# Side-chain swaps in an antibody Fv against a DUF1553 domain-containing protein

A lone tryptophan, set in a helix among acidic and polar neighbours, marked the site on the target, a DUF1553 domain-containing protein from Planctomycetota (possibly a single domain of it). The binder was an antibody Fv. All structures were predicted, and every binding outcome was computed from their interfaces rather than measured.

Target sequence: MNSPVMASAINGNRPFTAIGKILHEQPDDREAASMLYLRTLARHPTDRELNLCLDHVKEVGNRNDAFEDIFWSLLNSTEFIHRK

Starting design: VH: QVQLVQSGAEVKKPGASVKVSCKASGYTFTENNMHWVRQAPGQGLEWMGTIILNNGFTNYAQKFQGRVSMTRDTSTSTVYMELSSLRYEDTAVYYCARQKLTYVGGLPNLGPVGLEYWGQGTLVTVSS VL: QSVLTQPASVSGSPGQSITISCTGTSSDVRRLRYVSWYQQHPGKAPKLMIYEVSKRPSGVSSRFSGSKSGNTASLTISGLQAEDEADYYCFSKGKYMTFVFGGGTKLTVL

Binder residues carry H: (heavy chain) or L: (light chain), and target residues have no prefix. Numbering is sequential along each chain. Each variant was compared with the reference, the best design up to that point.

## 1. H:L107M and L:F99S

Together, H:L107M and L:F99S were predicted to be deleterious. H:Leu107 in CDR-H3 had only grazed Tyr37, Glu49, Ser73 and Leu74, while L:Phe99 in CDR-L3 had no persistent target contact. The variant could not be placed reliably, leaving the cause open.

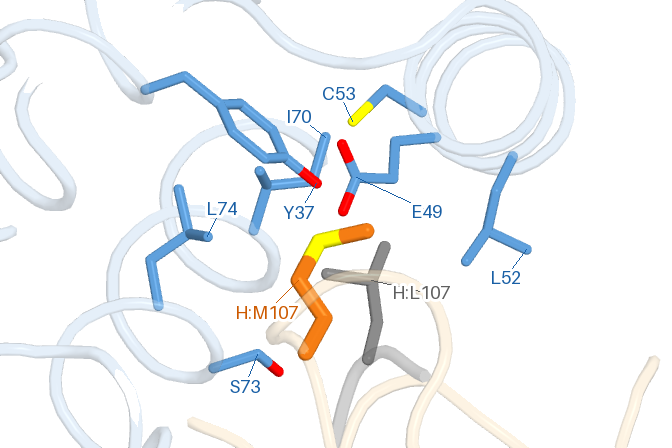
H:L107M near Tyr37, Leu52, Cys53 and Ser73, with the old side chain gray, the new one orange and target residues blue. These views use one predicted model apiece and draw its polar contacts as dashes; the description keeps to bonds found in a majority of the models.

## 2. H:G105P and L:M97H

The variant carrying H:G105P and L:M97H was predicted to bind worse. H:Gly105 had brushed Arg48 and Leu52, and L:Met97 had rested against Trp72. No dependable pose emerged. Proline may have constrained CDR-H3, or histidine may have suited the indole less than flexible, nonpolar methionine.

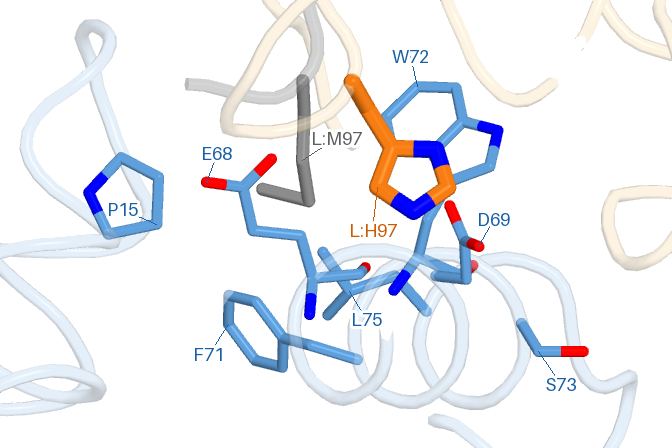
L:M97H near Glu68, Asp69 and Trp72, overlaid on the reference pose.

## 3. H:N109L and L:Y34F

Combining H:N109L with L:Y34F was deleterious in the prediction. H:Asn109 had hydrogen-bonded to Asn76, and L:Tyr34 in CDR-L1 to Asp69. Both swaps removed hydrogen-bonding groups, but the new pose was too uncertain to show what mattered.

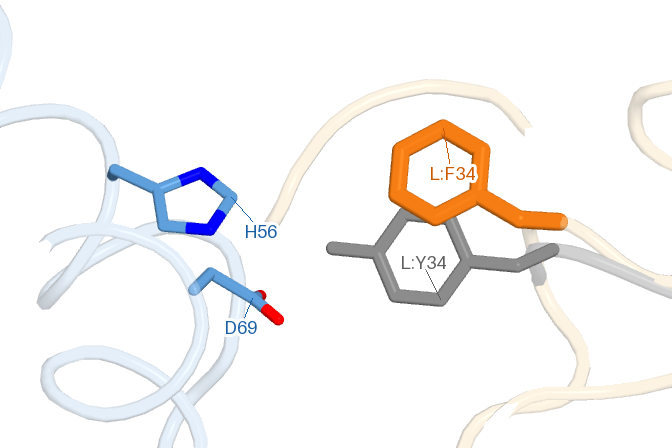
L:Y34F beside His56 and Asp69, overlaid on the reference pose.

## 4. H:T50N

The single swap H:T50N was predicted to worsen binding. H:Thr50 in CDR-H2 had lain against Trp72. The variant's placement was unreliable, but an amide plausibly offered the ring a poorer surface than threonine with its methyl group.

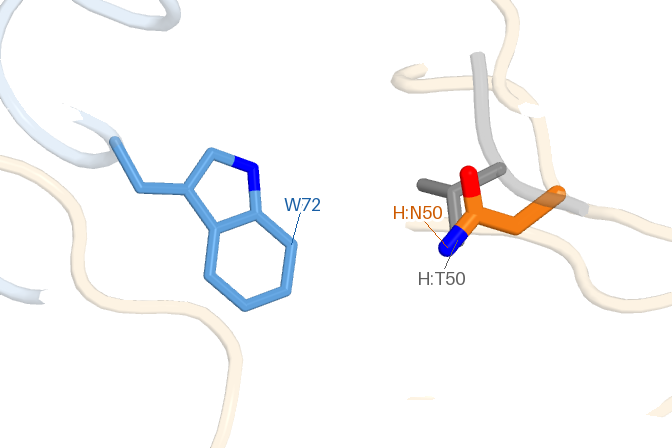
H:T50N beside Trp72.

## 5. H:L107M

On its own, H:L107M was predicted to be beneficial, and this variant became the reference. Where leucine had made glancing contacts, methionine settled against Leu52 and Cys53, probably because its longer, unbranched chain could reach that hydrophobic patch. This implicated L:F99S in the outcome of variant 1, perhaps through lost packing within the Fv.

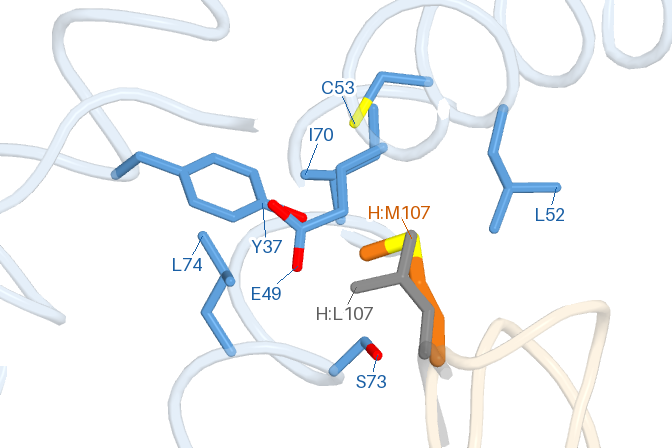
H:L107M among Tyr37, Glu49, Leu52, Cys53 and Leu74.

## 6. H:V104I, H:N109G and H:G114T

With H:V104I, H:N109G and H:G114T, the Fv was predicted to bind better, and all three CDR-H3 swaps were carried forward. H:Ile104 skimmed Leu52 as valine had, and H:Thr114 made no lasting contact. H:Gly109 gave up packing against Asn76 and only brushed Trp72.

Elsewhere, H:Asn59 gained contact with Trp72, while L:Tyr34 lost its hydrogen bond to Asp69. These exchanges did not clearly explain the gain.

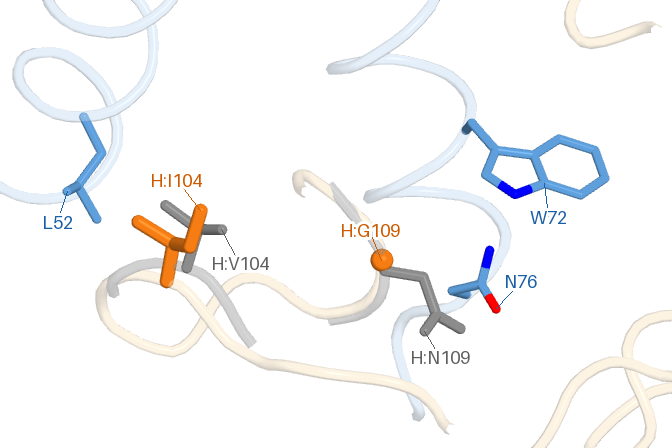
H:N109G and H:V104I with Leu52, Trp72 and Asn76.

## 7. H:L101V and L:G94S

The pair H:L101V and L:G94S was predicted to be neutral and was not kept. The shorter valine loosened CDR-H3 packing against Asn76, and L:Ser94 lost glycine's faint contact with Glu68. Close packing by H:Leu101 thus appeared dispensable in this combination.

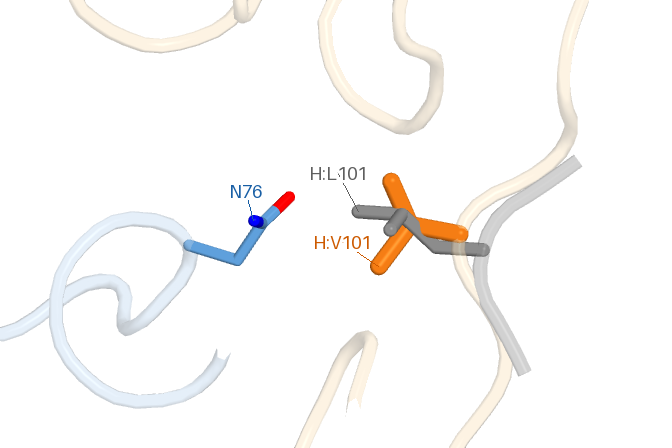
H:L101V beside Asn76.

## 8. H:L110H and L:K93H

Introducing H:L110H and L:K93H was predicted to be strongly deleterious. H:Leu110 in CDR-H3 had nestled among His56, Asp69, Ile70 and Ser73, and L:Lys93 in CDR-L3 had formed a salt bridge with Asp69. Histidine, polar yet mostly uncharged, probably filled neither role well, although no trustworthy pose was obtained.

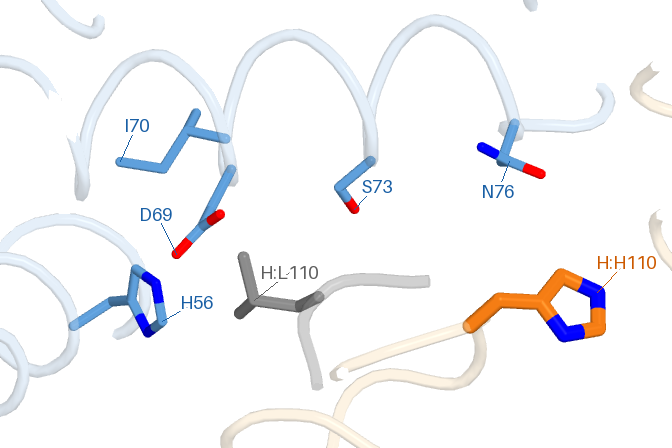
H:L110H near His56, Asp69, Ile70 and Ser73, overlaid on the reference pose.

## 9. H:N33K

The H:N33K variant was predicted to bind far worse. H:Asn33 in CDR-H1 had hydrogen-bonded to Asn76. The new complex was poorly defined, but a long, charged lysine seemed unlikely to reproduce that short pairing of neutral amides.

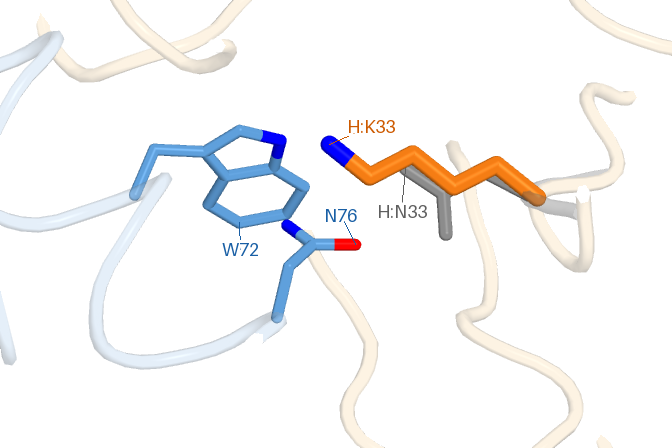
H:N33K near Trp72 and Asn76, overlaid on the reference pose.

## 10. H:L110N

A large loss in predicted binding followed H:L110N. Leucine's packing against His56, Asp69, Ile70 and Ser73 dwindled to slight contact with Asp69 and Ser73. Because asparagine is not much smaller, the result suggested that this position needed a nonpolar surface.

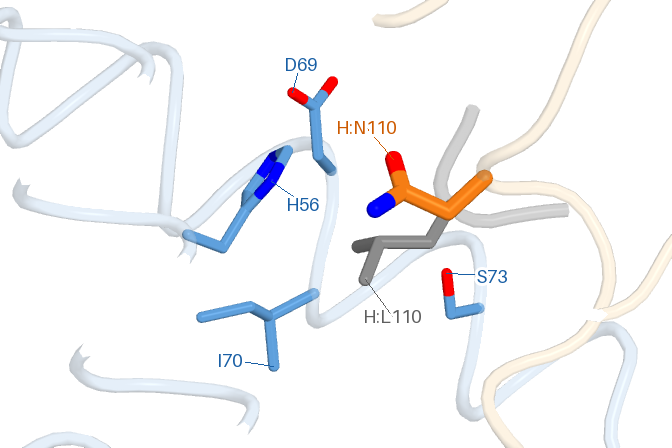
H:L110N among His56, Asp69, Ile70 and Ser73.

## 11. H:N33Y, H:G109M and L:R30N

The combination of H:N33Y, H:G109M and L:R30N was computed to be strongly deleterious. It replaced the amide bonded to Asn76 with a ring, added bulk near Trp72, and removed a CDR-L1 charge lying loosely by Asn62 and Asp65. Crowding was plausible, but the variant's contacts could not be assigned.

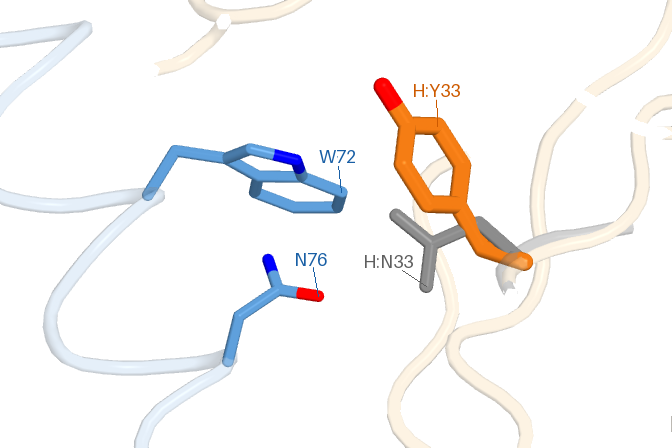
H:N33Y near Trp72 and Asn76, overlaid on the reference pose.

## 12. H:P108L, L:R31W and L:Y96Q

Predicted binding was much worse with H:P108L, L:R31W and L:Y96Q. H:Pro108 had leaned on Asn76 and bonded to Ser73 through its backbone, L:Arg31 had paired with Asp65, and L:Tyr96 had packed against Phe16. The pose became uncertain, and altered loop shape, lost charge or lost aromatic packing could each have contributed.

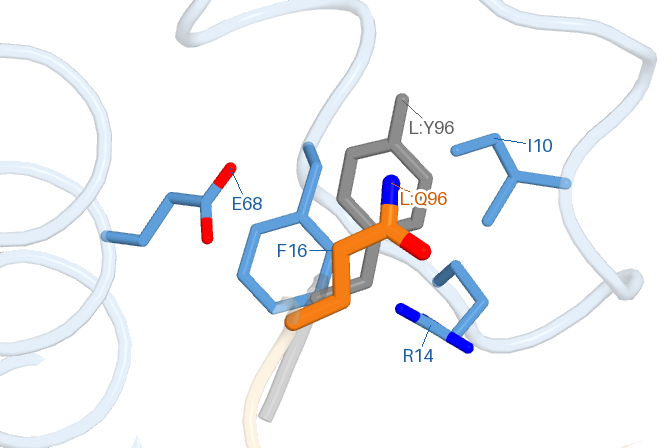
L:Y96Q with Ile10, Arg14, Phe16 and Glu68.

## 13. L:K95N

The L:K95N swap was predicted to be neutral, so the reference stood. Lysine and asparagine alike only grazed Glu68, suggesting that this CDR-L3 charge added little despite its acidic neighbour.

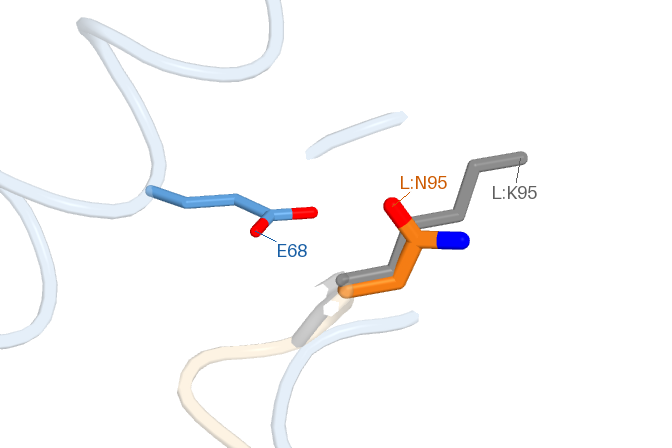
L:K95N beside Glu68.

## 14. H:Q99N and L:G94S

Jointly, H:Q99N and L:G94S were predicted to be beneficial, and both entered the reference. Like their predecessors, H:Asn99 in CDR-H3 had no stable target contact and L:Ser94 scarcely reached Glu68.

Elsewhere, L:Arg30 gained salt bridges to Asp65 and Glu68, L:Arg31 lost its bridge to Asp65, and H:Phe57 and H:Asn59 ceased packing against Trp72. The benefit was probably indirect and could not be assigned to either swap.

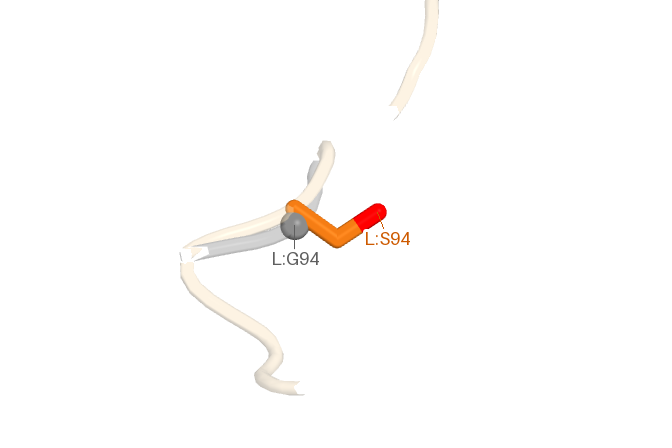
L:G94S, with no target residue near enough to be drawn.

## 15. H:F57Y

Predicted binding was essentially unchanged by H:F57Y, which was not retained. The CDR-H2 ring still met Leu75, Phe80 and His82, while exchanging Pro15 for Trp72. This largely nonpolar patch appeared to accept either aromatic residue.

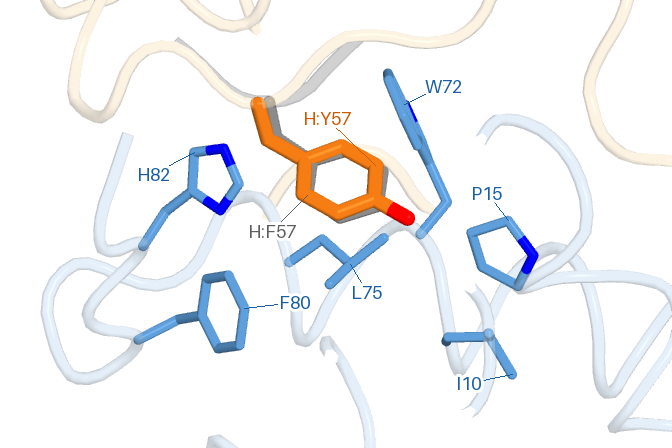
H:F57Y among Pro15, Trp72, Leu75, Phe80 and His82.

## 16. H:L110S

The prediction for H:L110S was strongly deleterious. Small, polar serine lost the packing against His56, Asp69 and Ile70 and merely brushed Ser73. The bond from H:Gly105 to Arg48 and the bridge from L:Arg30 to Asp65 also disappeared. New salt bridges from L:Arg31 and L:Arg33 to Asp65 apparently could not compensate.

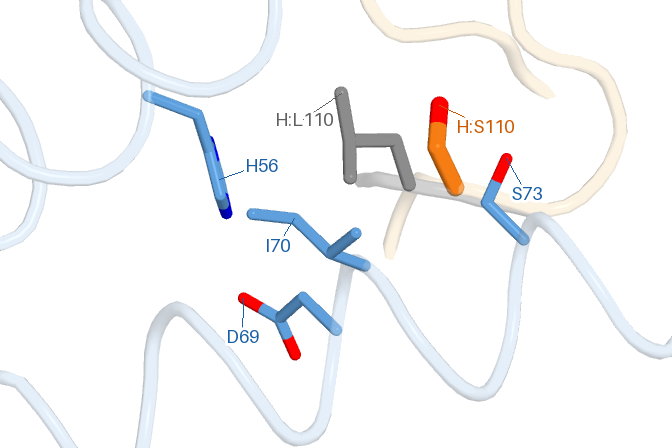
H:L110S among His56, Asp69, Ile70 and Ser73.

## 17. H:N54H, H:G105T and H:L110F

A variant bearing H:N54H, H:G105T and H:L110F was predicted to bind far worse. H:His54 in CDR-H2 gained packing against Asn76 and Ile81 and a bond to the Ser77 backbone. H:Thr105 traded a backbone bond to Arg48 for packing, and H:Phe110 added Leu52 and Ser73 to leucine's partners.

However, the pose shifted, parting H:Met107 from Leu52 and L:Arg30 from Asp65. The larger side chains may have gained local contact at the expense of overall fit.

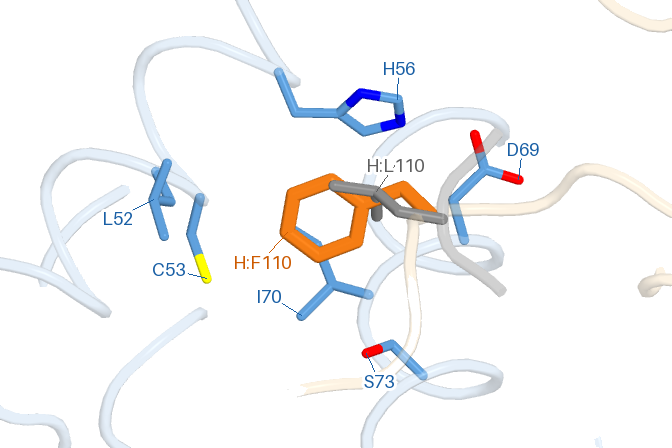
H:L110F among Leu52, His56, Asp69, Ile70 and Ser73.

## 18. H:N33G and H:G109N

Pairing H:N33G with H:G109N was predicted to be highly deleterious. H:Gly33 lost the hydrogen bond to Asn76, and the restored H:Asn109 only skimmed Ser73. The Fv moved, drawing H:Thr50 off Trp72 and H:Ile52 off Leu75 and Asn76, although H:Phe57 reached Asn76 and H:Met107 reached Leu74. This was consistent with H:Asn33 helping to position the heavy chain.

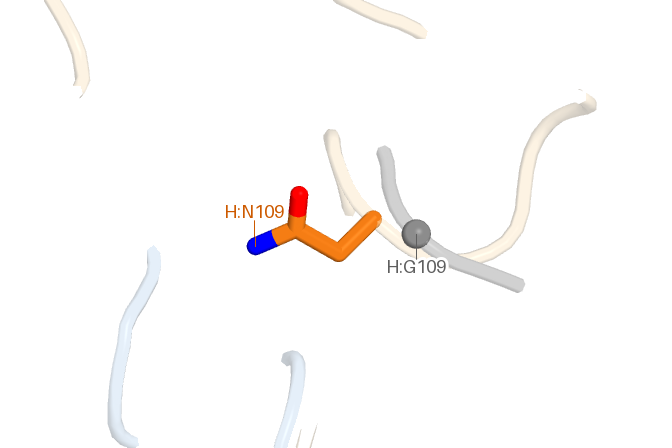
H:G109N, with no target residue near enough to be drawn.

## The final design and the preferences of the site

Variant 14 was the best overall, with a confidently modelled interface and far better predicted binding than the start. It carried H:Q99N, H:V104I, H:L107M, H:N109G, H:G114T and L:G94S.

Final design: VH: QVQLVQSGAEVKKPGASVKVSCKASGYTFTENNMHWVRQAPGQGLEWMGTIILNNGFTNYAQKFQGRVSMTRDTSTSTVYMELSSLRYEDTAVYYCARNKLTYIGGMPGLGPVTLEYWGQGTLVTVSS VL: QSVLTQPASVSGSPGQSITISCTGTSSDVRRLRYVSWYQQHPGKAPKLMIYEVSKRPSGVSSRFSGSKSGNTASLTISGLQAEDEADYYCFSKSKYMTFVFGGGTKLTVL

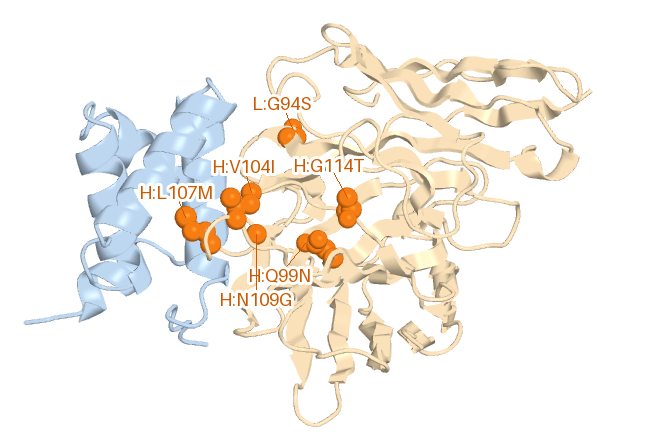
The final complex, with the target pale blue, the binder pale orange and side chains differing from the start as orange spheres.

In single swaps, the predictions favored nonpolar side chains against the target's helices: H:Leu110 at His56, Asp69 and Ile70, and flexible H:Met107 at Leu52 and Cys53. They also favored a compact amide, H:Asn33, facing Asn76, and H:Thr50 against Trp72. Either H:Phe57 or H:Tyr57 served at Leu75, Phe80 and His82.

In the modelled light chain, positive L:Arg30 and L:Lys93 met the acidic patch of Asp65, Glu68 and Asp69, while L:Tyr96 covered Phe16 and L:Met97 covered Trp72. These residues were changed only in combinations, so their individual importance was less certain.

The predictions disfavored polar replacements for H:Leu110 and every tested replacement of H:Asn33. Adding bulk at several interface positions at once also fared poorly, even when it created new contacts.